The starting design is a nanobody (VHH) modelled against an FMN-binding domain-containing protein from Erysipelotrichales.

Target: MKKLMLFAMAILLCGCSGNTKKEETKKTVYKDGTYTTTATGYGGEFQVETTIKNDKVVDIVVKEHNETPSIGGVAMEQMIEKMKTENKYDVDTISGATKTSQALKDAVKNAYEKAKNTTE

Starting design: QVQLQESGGGLVQAGGSLRLSCATSTHISSFLAMAWFRQAPGKEREFVAVLLTKVRSTDYANSVKNRFTISRDNAKNTVYLQMNSLKPEDTAVYYCAASTNLDSYSRPEEYDNWGQGTQVTVSS

This is the structural model for those sequences.
């Protein structure tokens, strides 16, 4: 399970007693990079760019979408802020914007999967 | 303290154009939204345009749609309002606003940072 790997590789545990013994490596679960994934909201498909650095989501930008600004747009801004602050994709959806919320969650989740699917 | 500074206001004839600038002391993406509001004498401050910073979405009051365009230059930490086909009814003090906590973008009370305003006067 990926959760176990995160424990073994958690950077907050990099200062855990074993750093000098394991010697070799900054253990990260995710590769640093900017990952482009797609989502399908009410206005159709749109692209999400997720930037990961040292296992943290440092930026999320949504490109070219037709979501309603006052509903889906606001919801995504709120969710992006939470995703960055809490460093996870799985934040609560926004009432009144459920489809857009879920689309964004799925796109960021897929960015995490892209970040893991090559050698560390 | 975040600082917002408007510029570019002035006197213009009806049908003319102006571009307002709003320089901020921080990165635009440190806010969830940046917006323009305006206030004519004796009226309440009203929504003009908004830019959502990470979602790259814009919206406009119906009265300015297709005449005004909000845009940004990230390198200069500056948001613009291009105002075309100006009408006397557009005469107002124009304010730049920014919010770090967003529930709705059309209400002035949702914005926690404001500029001092720049006067736009459209003569007939």
């Amino acid at each position: 399970m990926k959760k176990l790997m995160l424990f073994a590789m958690a950077i907050l545990l990099c200062g855990c007693s074993g750093n000098t013994k394991k010697e070799e490596t900054k253990k990260t679960v995710y590769k640093d990079g900017t990952y482009t994934t797609t989502a399908t909201g009410y206005g159709g498909e749109f692209q999400v760019e997720t930037t990961i650095k040292n296992d943290k989501v440092v930026d999320i930008v949504v490109k070219e979408h037709n979501e309603t600004p006052s509903i889906g747009g606001v919801a995504m801004e709120q969710m992006i802020e939470k995703m960055k602050t809490e460093n996870k994709y799985d934040v609560d959806t926004i009432s009144g914007a459920t489809k857009t919320s879920q689309a964004l969650k799925d796109a960021v989740k897929n960015a995490y999967e892209k970040a893991k699917n090559t050698t560390e | 303290q975040v600082q917002l500074q408007e510029s570019g206001g002035g006197l213009v004839q009806a049908g003319g154009s102006l571009r307002l600038s709003c320089a901020t002391s921080t990165h635009i993406s440190s806010f969830l939204a940046m917006a323009w509001f305006r206030q004519a004498p004796g009226k309440e401050r009203e929504f003009v345009a908004v830019l959502l910073t990470k979602v790259r979405s814009t919206d406009y009051a119906n009265s300015v749609k297709n005449r005004f365009t909000i845009s940004r230059d990230n390198a200069k930490n500056t948001v613009y309002l291009q105002m075309n086909s100006l009408k006397p009814e557009d005469t107002a003090v124009y304010y730049c606003a920014a919010s770090t906590n967003l529930d709705s973008y059309s209400r002035p009370e949702e914005y926690d940072n404001w500029g001092q305003g720049t006067q736009v006067t459209v003569s007939s």

Numbering runs sequentially along each chain, not by an antibody scheme. All structures and binding changes here come from computational prediction rather than measurement.

The binder sits against a target helix and the neighbouring strand and loop. In CDR2, the backbone of residues 53 to 55 hydrogen-bonds to the target's E77, and that of K54 and V55 also to its V62 and H65, respectively. L32 in CDR1 touches E77 too. From CDR3, L102 and Y105 cover the target's V74.

The first variant is L102N. The binder's L102 packs on the target's V74 and makes a backbone hydrogen bond to Q78. Under L102N, the interface is predicted to become weaker. The asparagine still touches V74 and hydrogen-bonds to its backbone, E77 and Q78, but the binder's K54 loses its salt bridge to E77. The added polar bonds apparently do not repay that loss and the removal of a hydrophobic side chain.

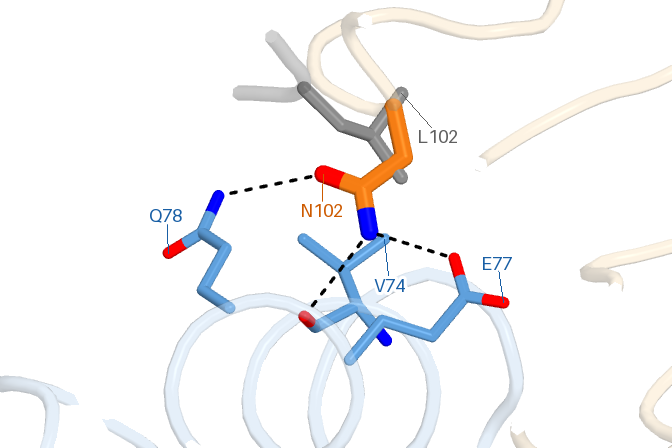
L102N beside target V74, E77 and Q78, with the old side chain gray, the new one orange and target residues blue. In every panel, a dashed line is a polar contact in that particular model; the description keeps to bonds found in a majority of the models.

T53D changes a CDR2 residue whose backbone bonds to the target's E77. The substitution reduces predicted affinity. The backbone bond survives, but the binder loses the K54 salt bridge and V55's contact with target H65. A carboxylate this near E77 is probably repelled.

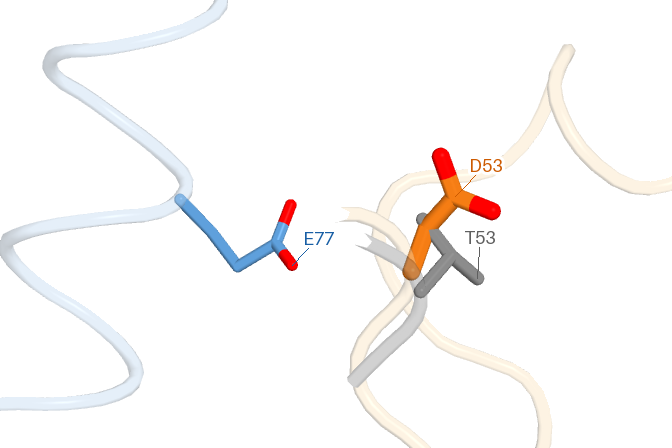
T53D beside target E77.

K54M, V55F and Y105L come together. K54 pairs with the target's E77 and touches I80, V55 lies against H65, M76 and E77, and Y105 covers P69, S70 and V74. In this binder, the combination sharply reduces modelled binding. No reliable pose emerges, so the loss cannot be traced to any one substitution.

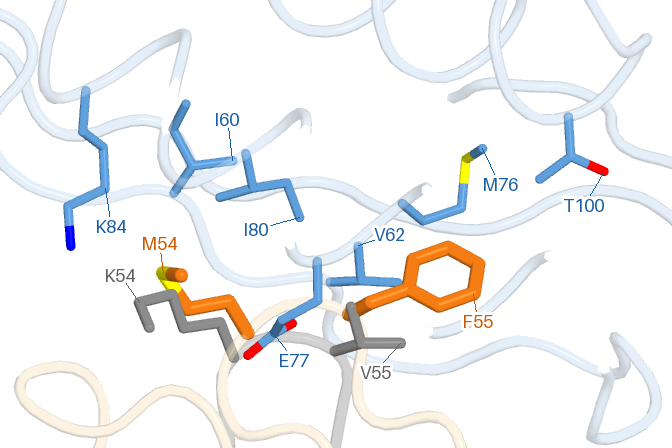
V55F and K54M among the target's I60, V62, M76, E77, I80 and K84.

L32N, K54I and V55S replace residues that all touch the target's E77. They are predicted to render the binder far less sticky toward the target. The model cannot settle on a placement. Removing a salt bridge along with hydrophobic packing may be too much, though the effects are not separable.

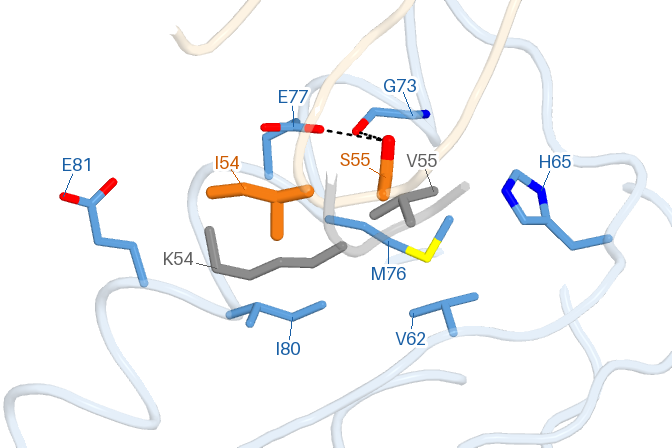
V55S and K54I near target V62, H65, M76, E77 and I80.

The next variant combines L32R, D103S and Y105W. L32 rests on the target's E77, D103 grazes V74 and Q78, and Y105 packs around P69 and bonds to the S70 backbone. After these substitutions, the binder is expected to hold on much more loosely than the working design, still the starting sequence. Its pose is uncertain; the bulkier arginine or tryptophan might crowd the site.

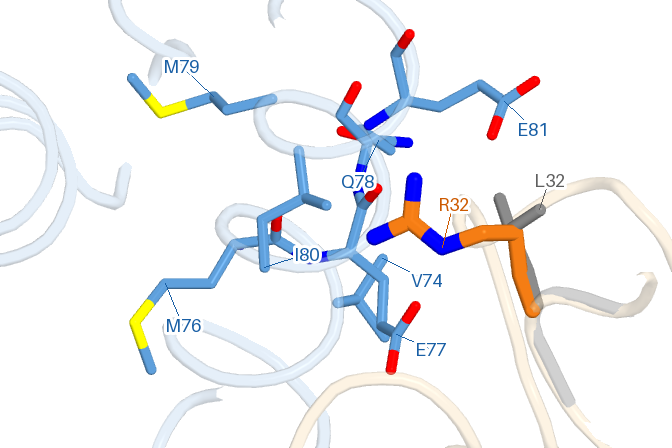
L32R, laid onto the earlier design's pose, near target E77, Q78 and E81.

L32I alone rearranges the side chain that rests on the target's E77. The binder bearing it outperforms the working design in the prediction. Isoleucine keeps E77 and also reaches E81, a helical turn away, suggesting that its branching fits the helix face better. L32I is carried forward.

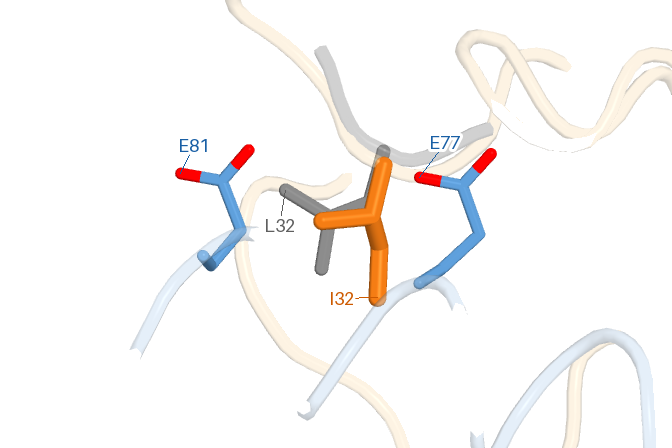
L32I beside target E77 and E81.

I32S, T53I and K54H follow as a set. I32 touches the target's E77 and E81, T53 bonds to E77 through its backbone, and K54 now forms salt bridges with both glutamates. Under these substitutions, the computed interface becomes stronger. S32 touches only E77, and I53 keeps the backbone bond. H54 retains the backbone bonds of K54, packs on I60, E77 and I80, and hydrogen-bonds to E77 and K84. Elsewhere, the binder's S29 gains a backbone bond to target K84, and V55 adds packing on V62 and G73. Histidine can both donate and accept hydrogen bonds, which may suit a spot between an acid and a base, but no substitution can be credited alone. This variant becomes the working design.

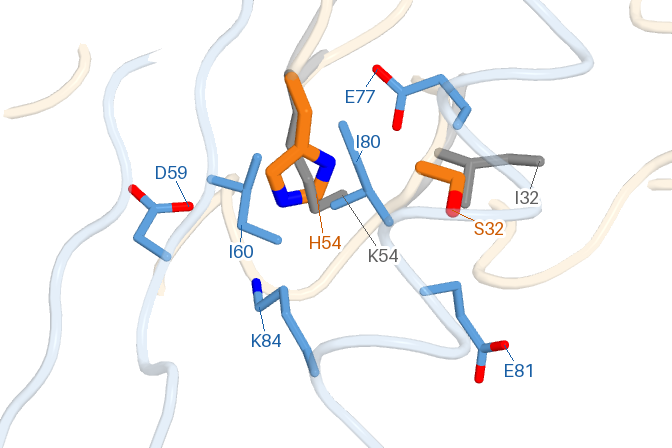
K54H and I32S near target I60, E77, I80, E81 and K84.

D103N removes the charge from a CDR3 residue that now hydrogen-bonds to the target's Q78. The substitution is neutral with respect to predicted affinity. Asparagine bonds to Q78 as well, so the charge seems unnecessary. The working design keeps D103.

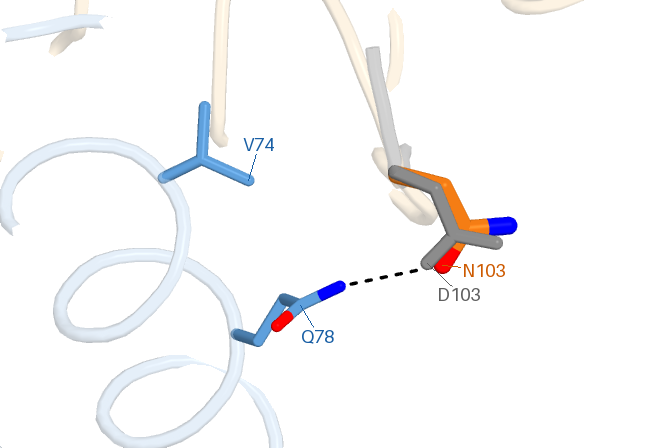
D103N beside target V74 and Q78.

Y105D replaces the tyrosine that lies across the target's P69, S70 and V74 and bonds to the S70 backbone. In this binder, it greatly reduces modelled binding. Aspartate still touches S70 and V74 but loses P69 and the hydrogen bond. A short, charged side chain is probably a poor substitute for a ring on this largely nonpolar patch.

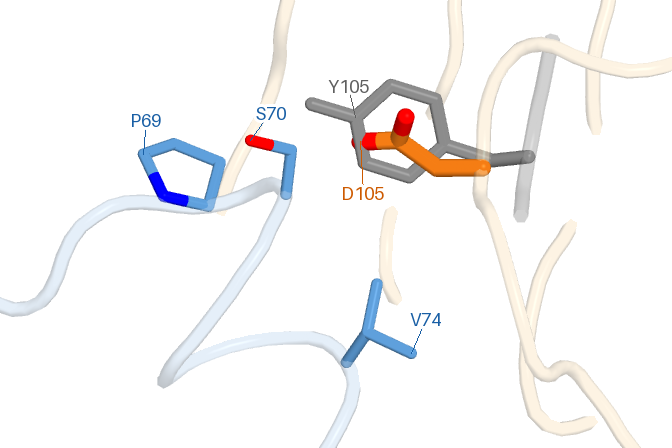
Y105D beside target P69, S70 and V74.

H54L, T100D and L102P are made together. H54 links the target's E77 and K84, T100 only brushes E81, and the L102 backbone bonds to Q78. The set renders the binder far less sticky in the prediction, and no dependable pose is found. Leucine lacks histidine's polar groups, aspartate brings negative charge near E81, and proline has no backbone NH to donate; any of these could contribute.

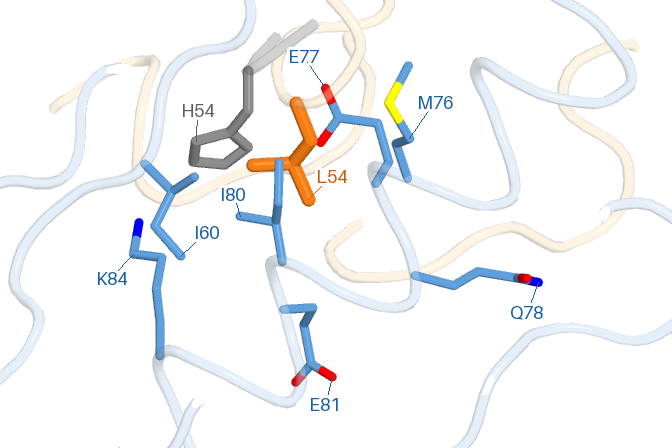
H54L, laid onto the earlier design's pose, near target I60, E77, I80 and K84.

R56Y alters a CDR2 arginine that packs on the target's V61 while sitting near the positive K63. After R56Y, the binder is predicted to hold on more tightly than the working design does. Tyrosine packs on both V61 and K63, and the binder's L52 gains contact with V74. The ring likely removes a repulsion while offering a flat surface to the lysine's hydrocarbon stem. The working design now includes Y56.

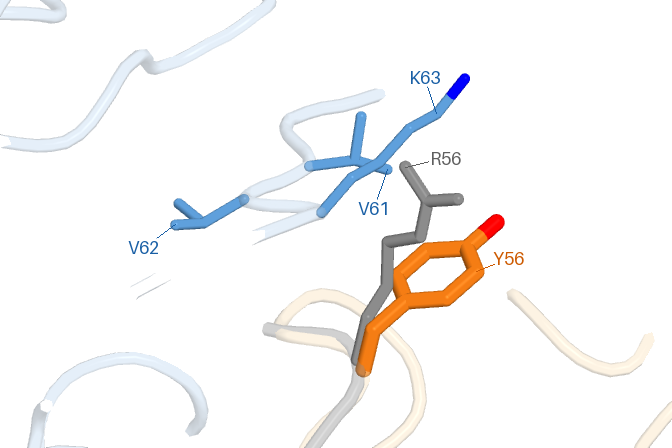
R56Y beside target V61, V62 and K63.

L52F enlarges a CDR2 residue nestled against the target's P69, G73, V74 and E77. The binder bearing it underperforms the working design in the model. Phenylalanine touches the same residues, but V55 loses contact with target G73, and the hydrogen bonds from D103 to Q78 and Y105 to S70 disappear. The ring may wedge its neighbours away from the target.

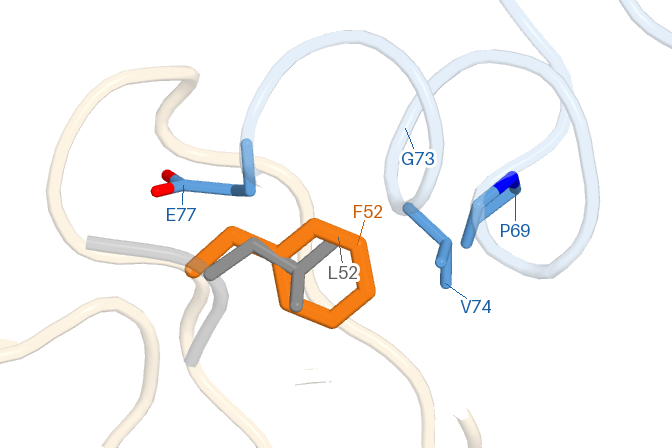
L52F among target P69, G73, V74 and E77.

Y56N puts a small amide in place of the ring lying on the target's V61 and K63. Under it, the predicted interface becomes much weaker. The complex has no well-defined pose, and loss of the ring's packing is a plausible contributor.

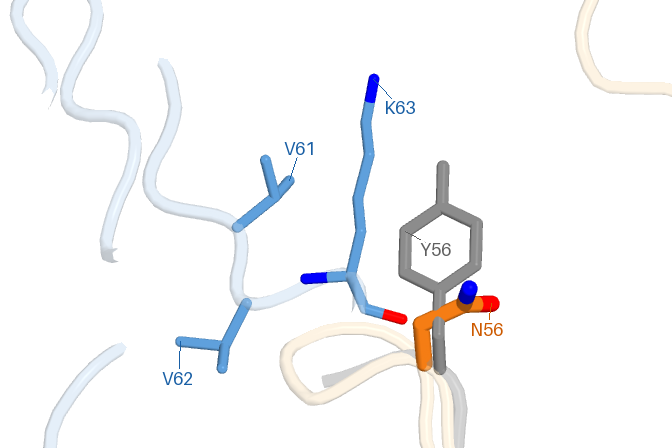
Y56N, laid onto the earlier design's pose, near target V61, V62 and K63.

Y56S takes the same ring off V61 and K63. The substitution reduces predicted affinity, though less severely. Serine makes no consistent contact with the target, while the binder's V55 picks up packing on H65. This also suggests that position 56 needs reach, but the contacts do not explain why asparagine fares worse than serine.

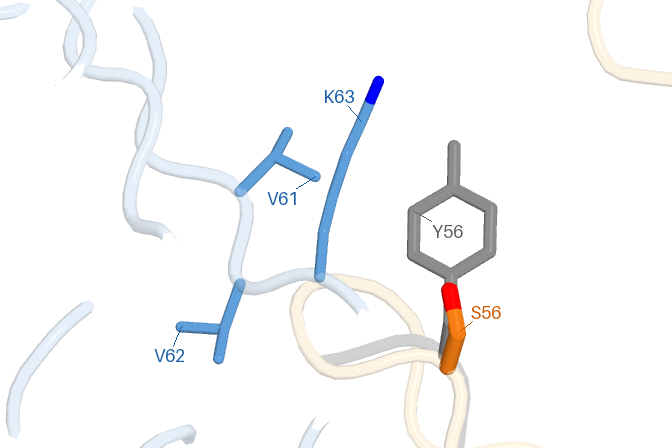
Y56S near target V61, V62 and K63.

T100I changes a CDR3 residue that only skims the target's E81. In this binder, it does not appreciably alter modelled binding. Isoleucine packs on E81, but contact with a charged residue at the rim is probably worth little. T100 stays.

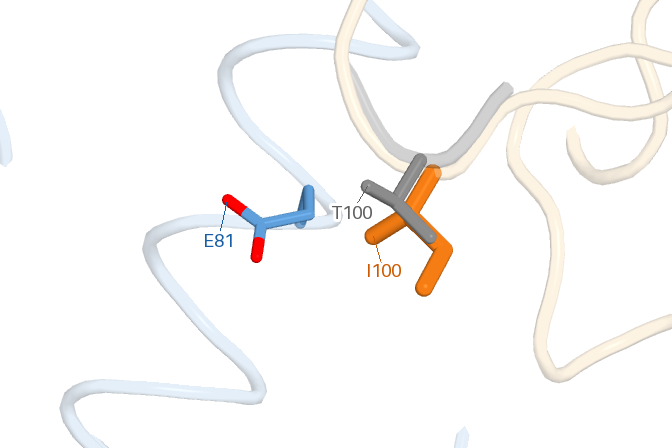
T100I beside target E81.

N101K lengthens the adjacent residue, which has only glancing contact with the target's Q78. It is predicted to leave the binder no more or less sticky. Lysine packs on E81 without forming a salt bridge, and the binder's L102 regains V74. These peripheral contacts seem to add little, and N101 stays.

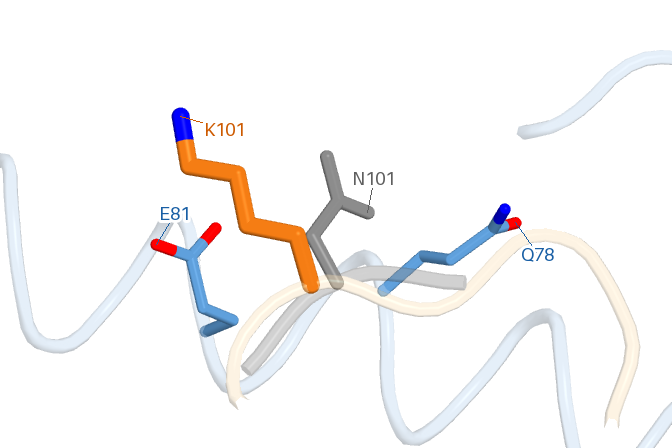
N101K beside target Q78 and E81.

S29R, I53K and Y56K each add a positive charge. The S29 backbone bonds to the target's K84, the I53 backbone bonds to E77, and Y56 covers V61 and K63. After these substitutions, the binder is expected to hold on far more loosely than the working design. R29 has no lasting contact, K53 keeps its backbone bond but sits close to K84, and K56 packs only on V61. Repulsion and lost contacts likely combine, in unknown shares.

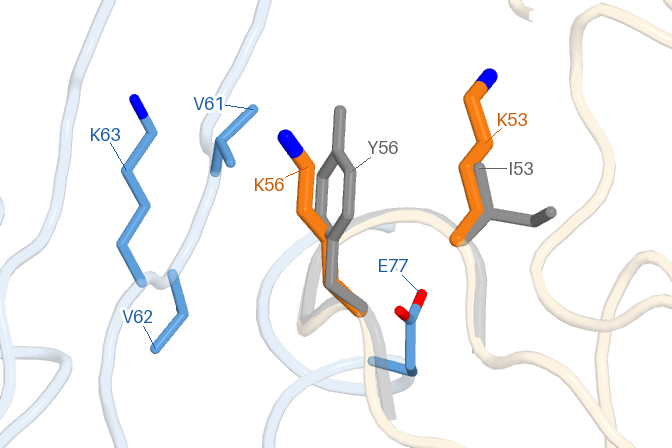
Y56K and I53K near target V61, V62, K63 and E77.

I53R alone changes the residue whose backbone bonds to the target's E77. The binder bearing it underperforms the working design in the prediction. Arginine keeps that bond and forms a salt bridge with the target's D59, but it approaches K84, and the binder's S29 loses its bond to that lysine. Together with T53D, this suggests that either charge is awkward between the target's E77 and K84.

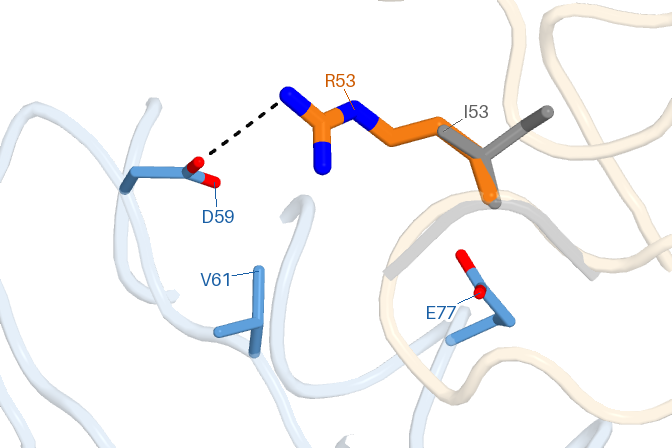
I53R near target D59, V61 and E77.

The best design overall is the one established by R56Y, which differs from the start by L32S, T53I, K54H and R56Y. Its predicted binding is far stronger than the starting design's, and its interface is modelled with confidence.

Final design: QVQLQESGGGLVQAGGSLRLSCATSTHISSFSAMAWFRQAPGKEREFVAVLLIHVYSTDYANSVKNRFTISRDNAKNTVYLQMNSLKPEDTAVYYCAASTNLDSYSRPEEYDNWGQGTQVTVSS

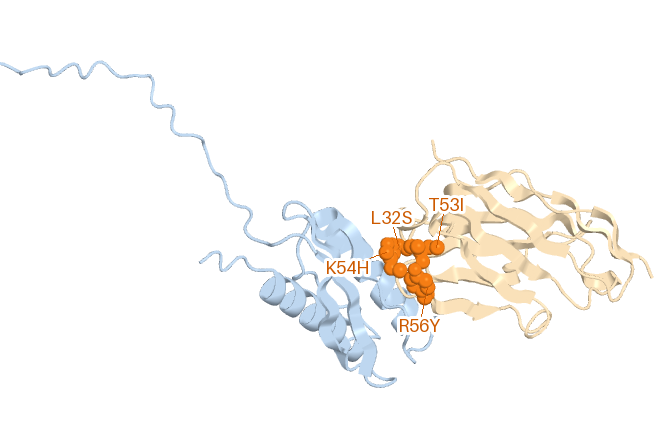
The whole final complex, with the target pale blue, the binder pale orange and side chains that differ from the start as orange spheres.

The predictions favor a binder whose CDR2 carries the interface, with the backbone of positions 53 to 55 bonded to the target's E77, V62 and H65, and S57 adding a bond to H65. They favor leucine over a bulkier ring at 52, an uncharged residue at 53 and tyrosine at 56 against target V61 and K63. Histidine at 54, valine at 55 and serine at 32 belong to the best design, though none was tested alone.

In CDR3, the predictions favor tyrosine at 105 over the target's P69, S70 and V74, and leucine rather than asparagine at 102. Position 103 accepts aspartate or asparagine as a partner for Q78, while 100 and 101 tolerate the changes tried without gain. The things to avoid are positive charge near the target's K63 or K84, added negative charge beside E77, and short polar side chains at binder positions 56 and 105.